A binder for this site on the polymerase beta nucleotidyltransferase domain-containing protein from Thermoproteota has to solve a mixed chemical problem. The largely helical surface exposes aromatic and aliphatic side chains, which favor burial, alongside charged and polar groups, which need water or a matching partner.

Target sequence: MDKGIYDCFRSIASKYGLRYLVVYGSHAGGYAGPHSDYDVAVKAGRNLSLVERGLILSMLEKCAGRRVDLLVIDDWNPIAVWEALSNGDLIYYCGRECLNEYYEDLAKAIDEVADLEPLIKLFRREMHYALTRSGGKNF

Starting nanobody (VHH) sequence: QVQLQESGGGLVQPGGSLRLSCAASGTTVSSNPMGWYRQAPGKERELVASIIPNGITNYAESVEGRFTISRDNVKNTLYLQMNSLKPEDTAMYYCRDYKTFSWGQGTQVTVSS

The two are predicted to dock like this:
């Protein structure tokens, strides 16, 4: 557990009025190497400007001492949101309302991904058939 | 090959208690966000309670203070303890694994005089 880094992340989340912050990927899964990037997802509950995104990212990287990949939940890519929230550690939330929002976002994301699941399976199946019939060359 | 099997439903009088179980295989209850949903006849399925791996829980307002979600990591089982049951709690209850798109088959809870 990266306790000092997580405390630093929480300070950044509070400073920028974020609603919740999740660490996911290899650091949350326990398989991070000594040089692994941090994967961080944040919910702002508002549109973050490019300047704010840059400042938040820079501060998170200063906390971690390494590269951070920042996912802004508000941009709403349901596959990315589902992966981050279902695999990550919720390390910060701004009270009961924000905790409720985290669970609502997780439920919404998996419902949307589940609606896409038949199409994802069909696409993967058609890609497999195409690669098998055409000799399987990468593009 | 995720399988979720609910049990523990039944007929109970108002004010009574039931404990629902969701036995899981092909997935690990302690590692995934998990939830209980319910669906009454003619209504949409609604979220009742959720738990994430670090133990933080959340409840619908209609059940808060009466229902408790928990898990047994050794038995790989999710639970819903339902106290002070009301006729409005009558529904089919389902468990859900948020990581694997899996639902259980459901267990009926009927609260009636």
């Amino acid at each position: 557990m990266d306790k000092g880094i997580y405390d630093c992340f929480r300070s950044i989340a509070s400073k920028y009025g974020l609603r919740y912050l999740v660490v996911y990927g290899s650091h949350a899964g326990g398989y991070a190497g000594p040089h692994s990037d941090y994967d961080v997802a944040v919910k702002a509950g508002r549109n973050l400007s490019l300047v704010e995104r840059g400042l938040i990212l820079s501060m998170l990287e200063k906390c971690a001492g390494r590269r951070v990949d920042l996912l802004v939940i508000d941009d709403w890519n349901p596959i990315a949101v589902w992966e981050a929230l279902s695999n990550g550690d919720l390390i910060y939330y701004c009270g009961r309302e924000c905790l409720n929002e985290y669970y609502e976002d997780l439920a919404k994301a998996i419902d949307e991904v589940a609606d896409l699941e038949p199409l994802i399976k069909l696409f993967r199946r058609e890609m497999h058939y195409a690669l098998t019939r055409s000799g399987g060359k990468n593009f | 090959q995720v399988q979720l099997q609910e049990s523990g439903g039944g007929l109970v009088q108002p004010g009574g208690s039931l404990r629902l179980s969701c036995a899981a295989s092909g997935t690990t209850v302690s590692s995934n966000p998990m939830g209980w949903y319910r669906q009454a006849p003619g209504k949409e399925r609604e979220l009742v309670a959720s738990i994430i791996p670090n133990g933080i829980t959340n409840y619908a307002e209609s059940v808060e203070g009466r229902f408790t979600i928990s898990r047994d990591n050794v038995k790989n089982t999710l639970y819903l303890q339902m106290n002070s049951l009301k006729p409005e709690d009558t529904a089919m209850y389902y468990c859900r694994d948020y990581k694997t798109f899996s639902w259980g088959q459901g267990t009926q809870v009927t609260v009636s005089s």

All structures and changes in binding described here are computational predictions, not experimental observations. Residues are numbered sequentially along each chain rather than by an antibody scheme. Each trial mutates the best design so far, called the parent sequence, and is compared with it.

Trial 1 tests N58->V + Y98->I. In the binder's CDR2, N58 rests against target Y103, while Y98 in CDR3 contacts target L106 and I110 and hydrogen bonds through its backbone to target W82. The predicted affinity of the variant comes out far behind that of the parent sequence. No reliable binding pose emerges, so contacts cannot explain the loss, and either mutation could be responsible.

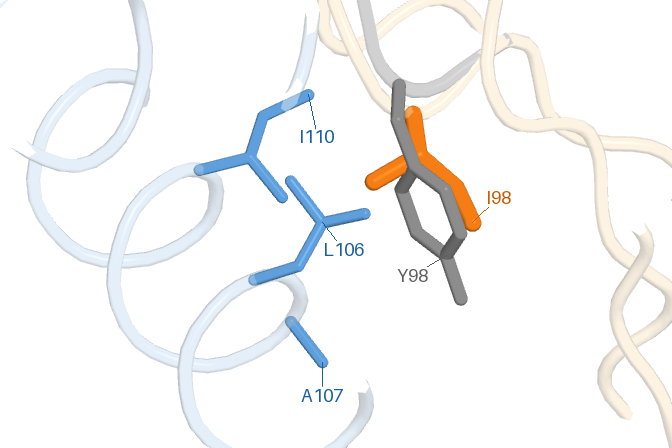
Y98->I is shown near target L106, A107 and I110, with the variant laid onto the parent's pose, the old side chain in gray, the new one in orange and target residues in blue. Dashes in these pictures mark polar contacts in a single prediction; a bond that most other predictions lack is treated as absent in the text.

Trial 2 introduces P53->R at a CDR2 position that has no persistent contact with the target. The mutation leaves predicted binding essentially as it was and is not kept. The arginine forms a salt bridge with target D89 and a hydrogen bond to the backbone of target A28, while binder F101 loses contact with target E117. The cost of desolvating and ordering a long charged side chain may cancel the benefit of the new bonds.

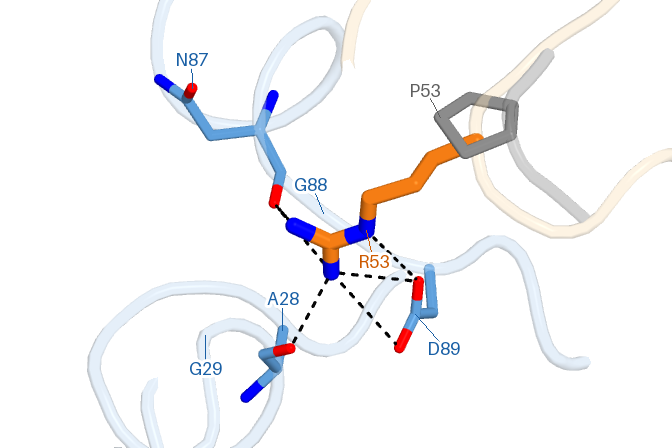
P53->R is shown with target A28, G29, N87, G88 and D89.

Trial 3 combines D97->E + Y98->S. Binder D97 only grazes target I110, whereas its neighbor Y98 lies against target L106 and I110. With these mutations, the binder is predicted to grip the target far worse. The variant cannot be placed with confidence. Serine gives up the entire aromatic ring, a plausible cause, although the glutamate may also contribute.

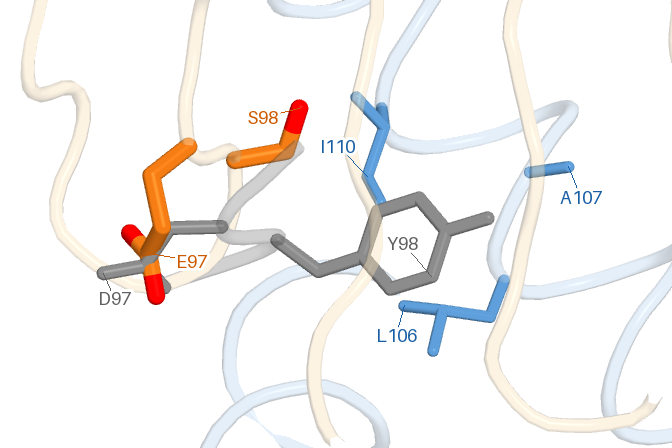
Y98->S and D97->E are shown with target L106, A107 and I110.

Trial 4 makes Y98->I + K99->R, replacing the same tyrosine and a lysine that hydrogen bonds to target N87. Set against the parent sequence, the variant falls far behind in computed affinity, and its pose is uncertain. All three variants lacking Y98 fare badly with different accompanying mutations, which suggests that the tyrosine matters, though none isolates it.

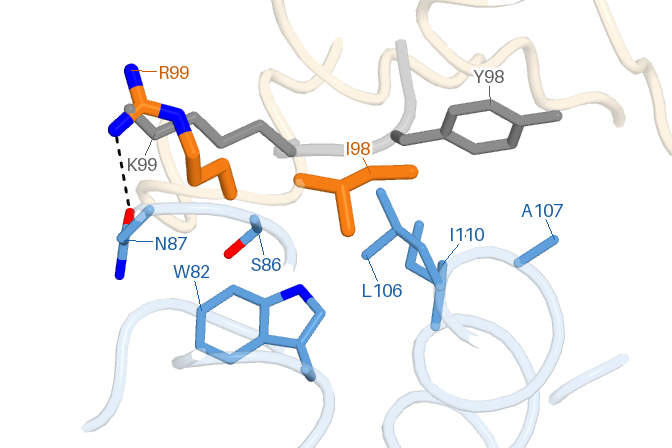
K99->R and Y98->I are shown with target W82, S86, N87, L106, A107 and I110.

Trial 5 applies S50->W to a small CDR2 residue that sits against target Y103. Its effect is to reduce predicted binding sharply. There is no dependable complex to inspect, but the likely reason is that an indole ring is too large for the space beside the target tyrosine.

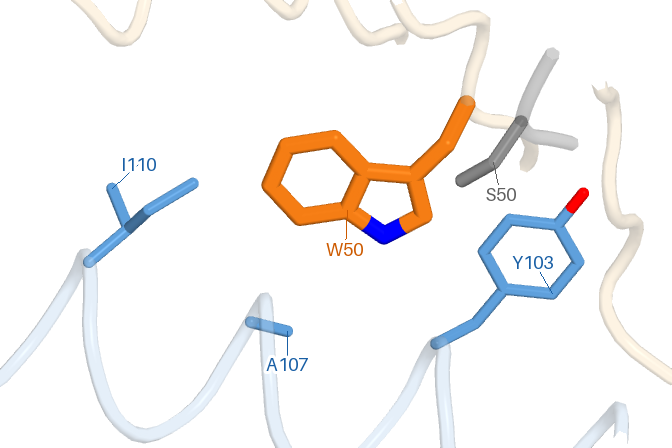
S50->W is shown with target Y103, A107 and I110.

Trial 6 pairs D97->Q + F101->Y. Binder D97 is marginal to the interface, while F101, also in CDR3, covers target W82, I110, V113, A114 and E117. This binder is expected to hold the target far more weakly, and no trustworthy pose results. An added hydroxyl may be hard to accommodate on that mostly nonpolar patch, but its effect cannot be separated from the loss of the aspartate.

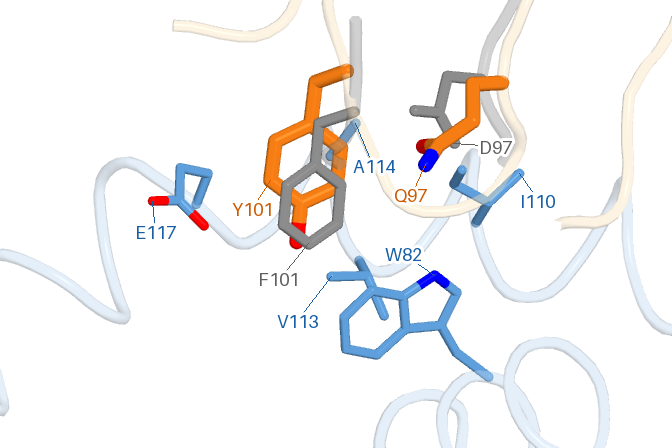
F101->Y and D97->Q are shown with target W82, I110, V113, A114 and E117.

Trial 7 tests P33->A + F101->Y, joining the same ring substitution to a change at the CDR1 proline that touches target S86 and L106. Modelled affinity comes out far behind the parent sequence, again without a well-defined pose. Two losses involving F101->Y cast suspicion on it, although removing proline could also loosen CDR1.

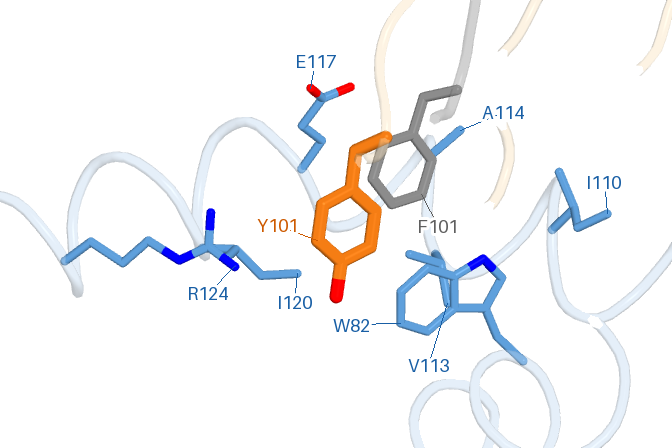
F101->Y is shown with target W82, I110, V113, A114, E117, I120 and R124.

Trial 8 makes P33->V + T57->A. The proline contacts target S86 and L106, and binder T57 only brushes target L99 and Y103. Together the mutations greatly reduce predicted binding. The complex is too uncertain to show why, though valine lacks the backbone constraint of proline. The starting design remains the parent sequence.

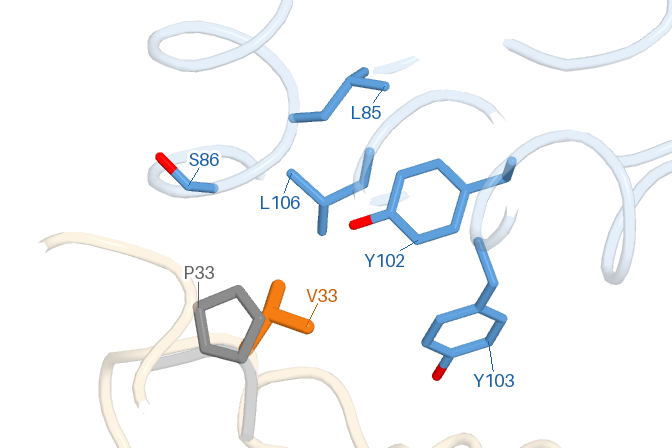
P33->V is shown with target L85, S86, Y102, Y103 and L106.

Trial 9 combines I52->T + P53->R in CDR2. Binder I52 lies against target L90, Y102 and Y103, and binder P53 has no stable partner. With both mutations, the binder is predicted to grip the target far better, and the variant becomes the parent sequence.

The threonine keeps all three packing contacts, and the backbones of binder T52 and I51 gain hydrogen bonds to target Y103. The arginine pairs with target D89, leans on target N87 and hydrogen bonds to the target backbone at A28 and N87. Binder N54 and I56 add contacts with target D89 and L90, respectively. Because P53->R alone is neutral, the gain depends on I52->T, either by itself or in cooperation with the arginine. The smaller side chain may let the loop settle closer to the target.

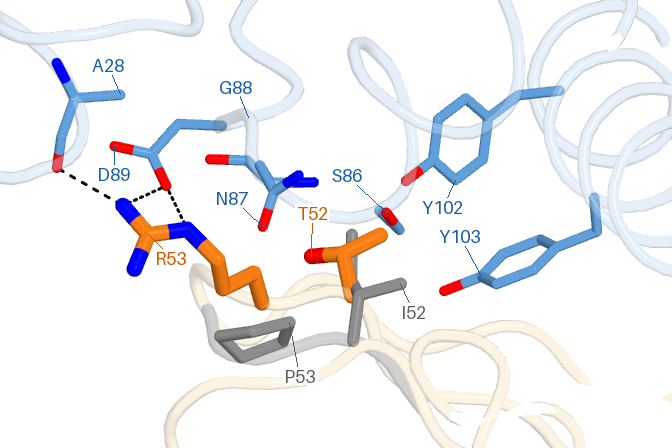
I52->T and P53->R are shown with target A28, S86, N87, G88, D89, Y102 and Y103.

Trial 10 introduces K99->R, where the lysine touches target S86 and hydrogen bonds to target N87. Predicted affinity comes out ahead of the parent sequence, and the mutation is carried forward. The arginine forms a salt bridge with target E83, hydrogen bonds to target S86 and lies along both S86 and N87, although binder R53 loses its bond to the target N87 backbone. The longer reach and multiple donors of arginine probably suit this polar patch. The result also points to Y98->I as the liability in trial 4, albeit in a different parent.

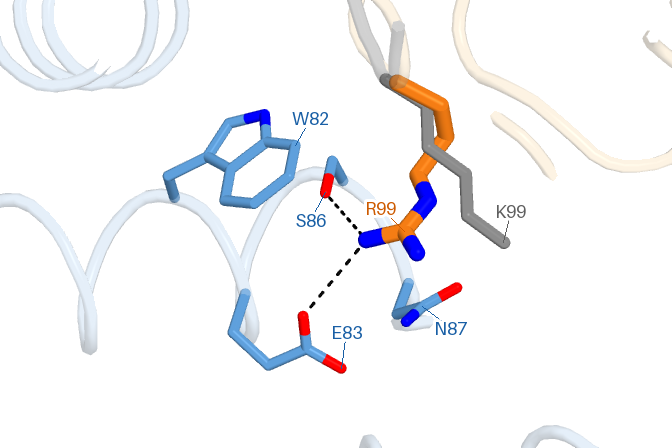
K99->R is shown with target W82, E83, S86 and N87.

Trial 11 tests P33->M + F101->N, replacing the proline beside target S86 and L106 and the ring that spans target W82, I110, V113, A114 and E117. The pair lowers computed binding by a wide margin. The methionine contacts target Y102, Y103 and L106, but the asparagine retains only target W82 and I110. Binder I51 and T52 lose their backbone bonds to target Y103, and binder R96 loses its salt bridge with target D111. New hydrogen bonds from binder S50 to target Y103 and binder R99 to target N87 apparently cannot offset these losses.

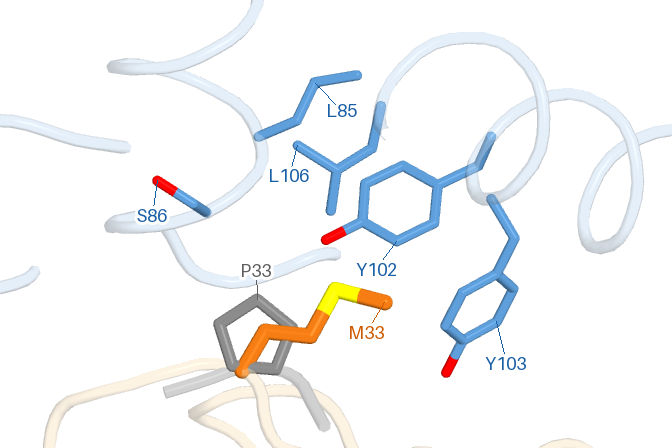
P33->M is shown with target L85, S86, Y102, Y103 and L106.

Trial 12 applies T52->F to the threonine that contacts target L90, Y102 and Y103 and bonds to Y103 through its backbone. The binder's modelled grip becomes far worse, with no credible pose. Since threonine also outperforms isoleucine when binder R53 is present, limited room is a reasonable explanation.

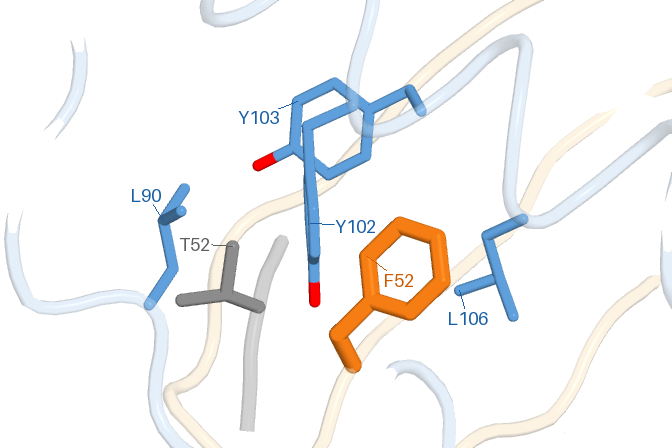
T52->F is shown with target L90, Y102, Y103 and L106.

Trial 13 makes S50->V + T52->V, replacing two hydroxyl-bearing residues that both touch target Y103. Expected affinity comes out far behind the parent sequence. Both valines still contact that tyrosine, but the backbone hydrogen bonds to it from binder positions 51 and 52 disappear. Binder positions 52, 56 and 58 also lose contact with target L90, Y93 and L99, respectively. Added bulk at 50 or lost polarity at 52, where valine is close to threonine in size, may unseat the loop.

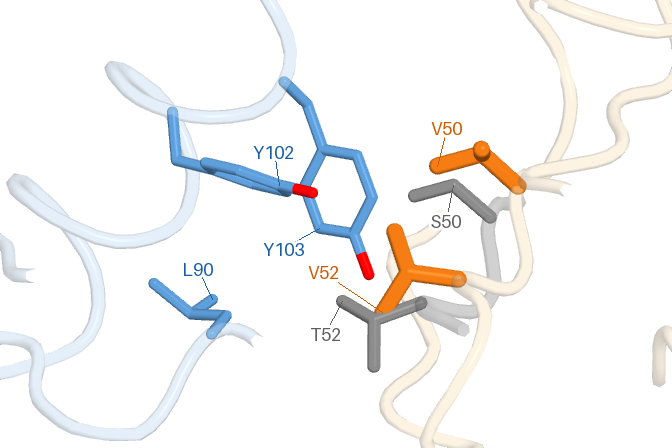
T52->V and S50->V are shown with target L90, Y102 and Y103.

Trial 14 pairs S50->G + N58->L. The serine touches target Y103, and the asparagine now contacts target L99 and Y103 and hydrogen bonds to target N100. The mutations boost predicted binding, and both enter the parent sequence. The glycine backbone hydrogen bonds to target Y103, the leucine lies across target R96, L99, N100 and Y103, and binder E61 gains a salt bridge with target R96. Glycine may make room for the tyrosine while leucine extends the nonpolar contact, but their separate contributions are unknown.

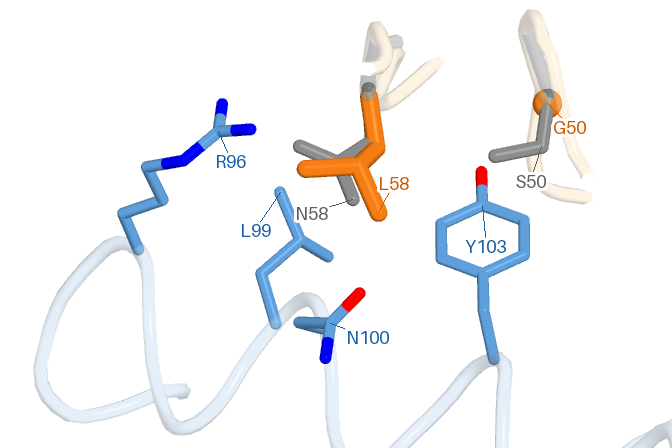
N58->L and S50->G are shown with target R96, L99, N100 and Y103.

Trial 15 tests P33->N + Y59->F. The proline sits against target S86 and L106, and the backbone of binder Y59 hydrogen bonds to target R96. This binder is predicted to grip the target worse, so neither mutation is kept. The phenylalanine preserves the backbone bond, and the asparagine touches target L106 and hydrogen bonds to target Y102 and the target L85 backbone. Binder R53 gains contact with target G88. However, binder G50 and I56 lose their backbone bonds to target Y103, and binder T52 no longer touches target Y102, suggesting that the new bonds come at the expense of the CDR2 fit.

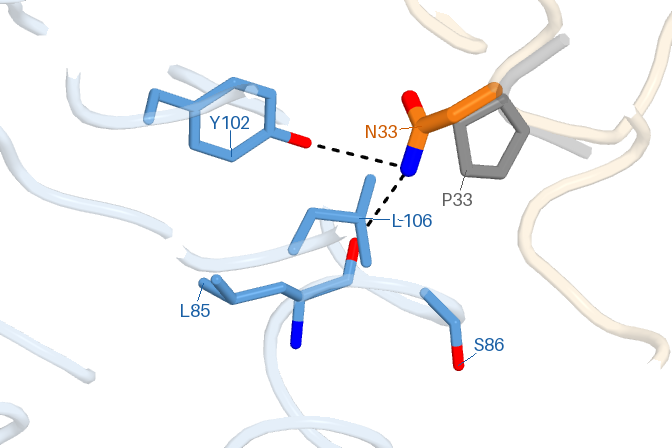
P33->N is shown with target L85, S86, Y102 and L106.

The best design overall is that of trial 14, which carries S50->G + I52->T + P53->R + N58->L + K99->R. It has a confidently modelled interface and is predicted to bind far better than the starting nanobody.

Final sequence: QVQLQESGGGLVQPGGSLRLSCAASGTTVSSNPMGWYRQAPGKERELVAGITRNGITLYAESVEGRFTISRDNVKNTLYLQMNSLKPEDTAMYYCRDYRTFSWGQGTQVTVSS

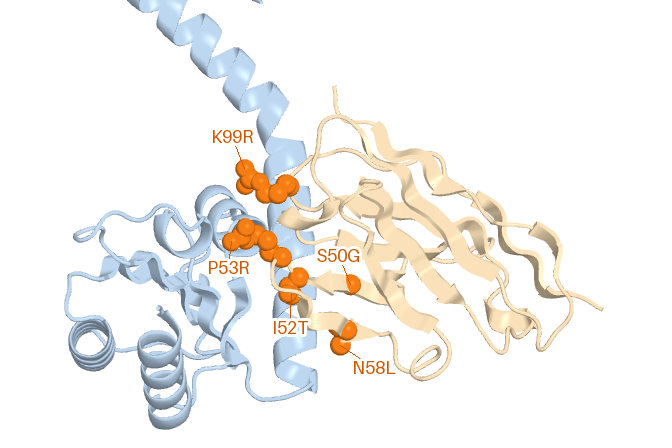
The whole final complex is shown with the target in pale blue, the binder in pale orange and the side chains that differ from the start as orange spheres.

The predictions favor a binder whose CDR2 fits closely around target Y103, with backbone hydrogen bonds from binder positions 50, 51, 52 and 56. That fit goes with glycine at 50, a small polar threonine at 52, and aliphatic residues at 56 and 58 (isoleucine and leucine) against target L99. At the polar margins, arginine at binder 99 is favored for target E83, and arginine at binder 53 pairs with target D89, though it brings no predicted gain alone. Binder E61 and E64 meet target R96, and binder R96 meets target D111.

The predictions also favor retaining binder P33 and Y98 against target L106, and binder F101 on the patch around target W82 and I110, although the evidence for all three comes from paired mutations. They argue against bulky side chains at binder 50 or 52, against shrinking the CDR3 aromatics or making them more polar, and against gaining new hydrogen bonds at the cost of those around target Y103.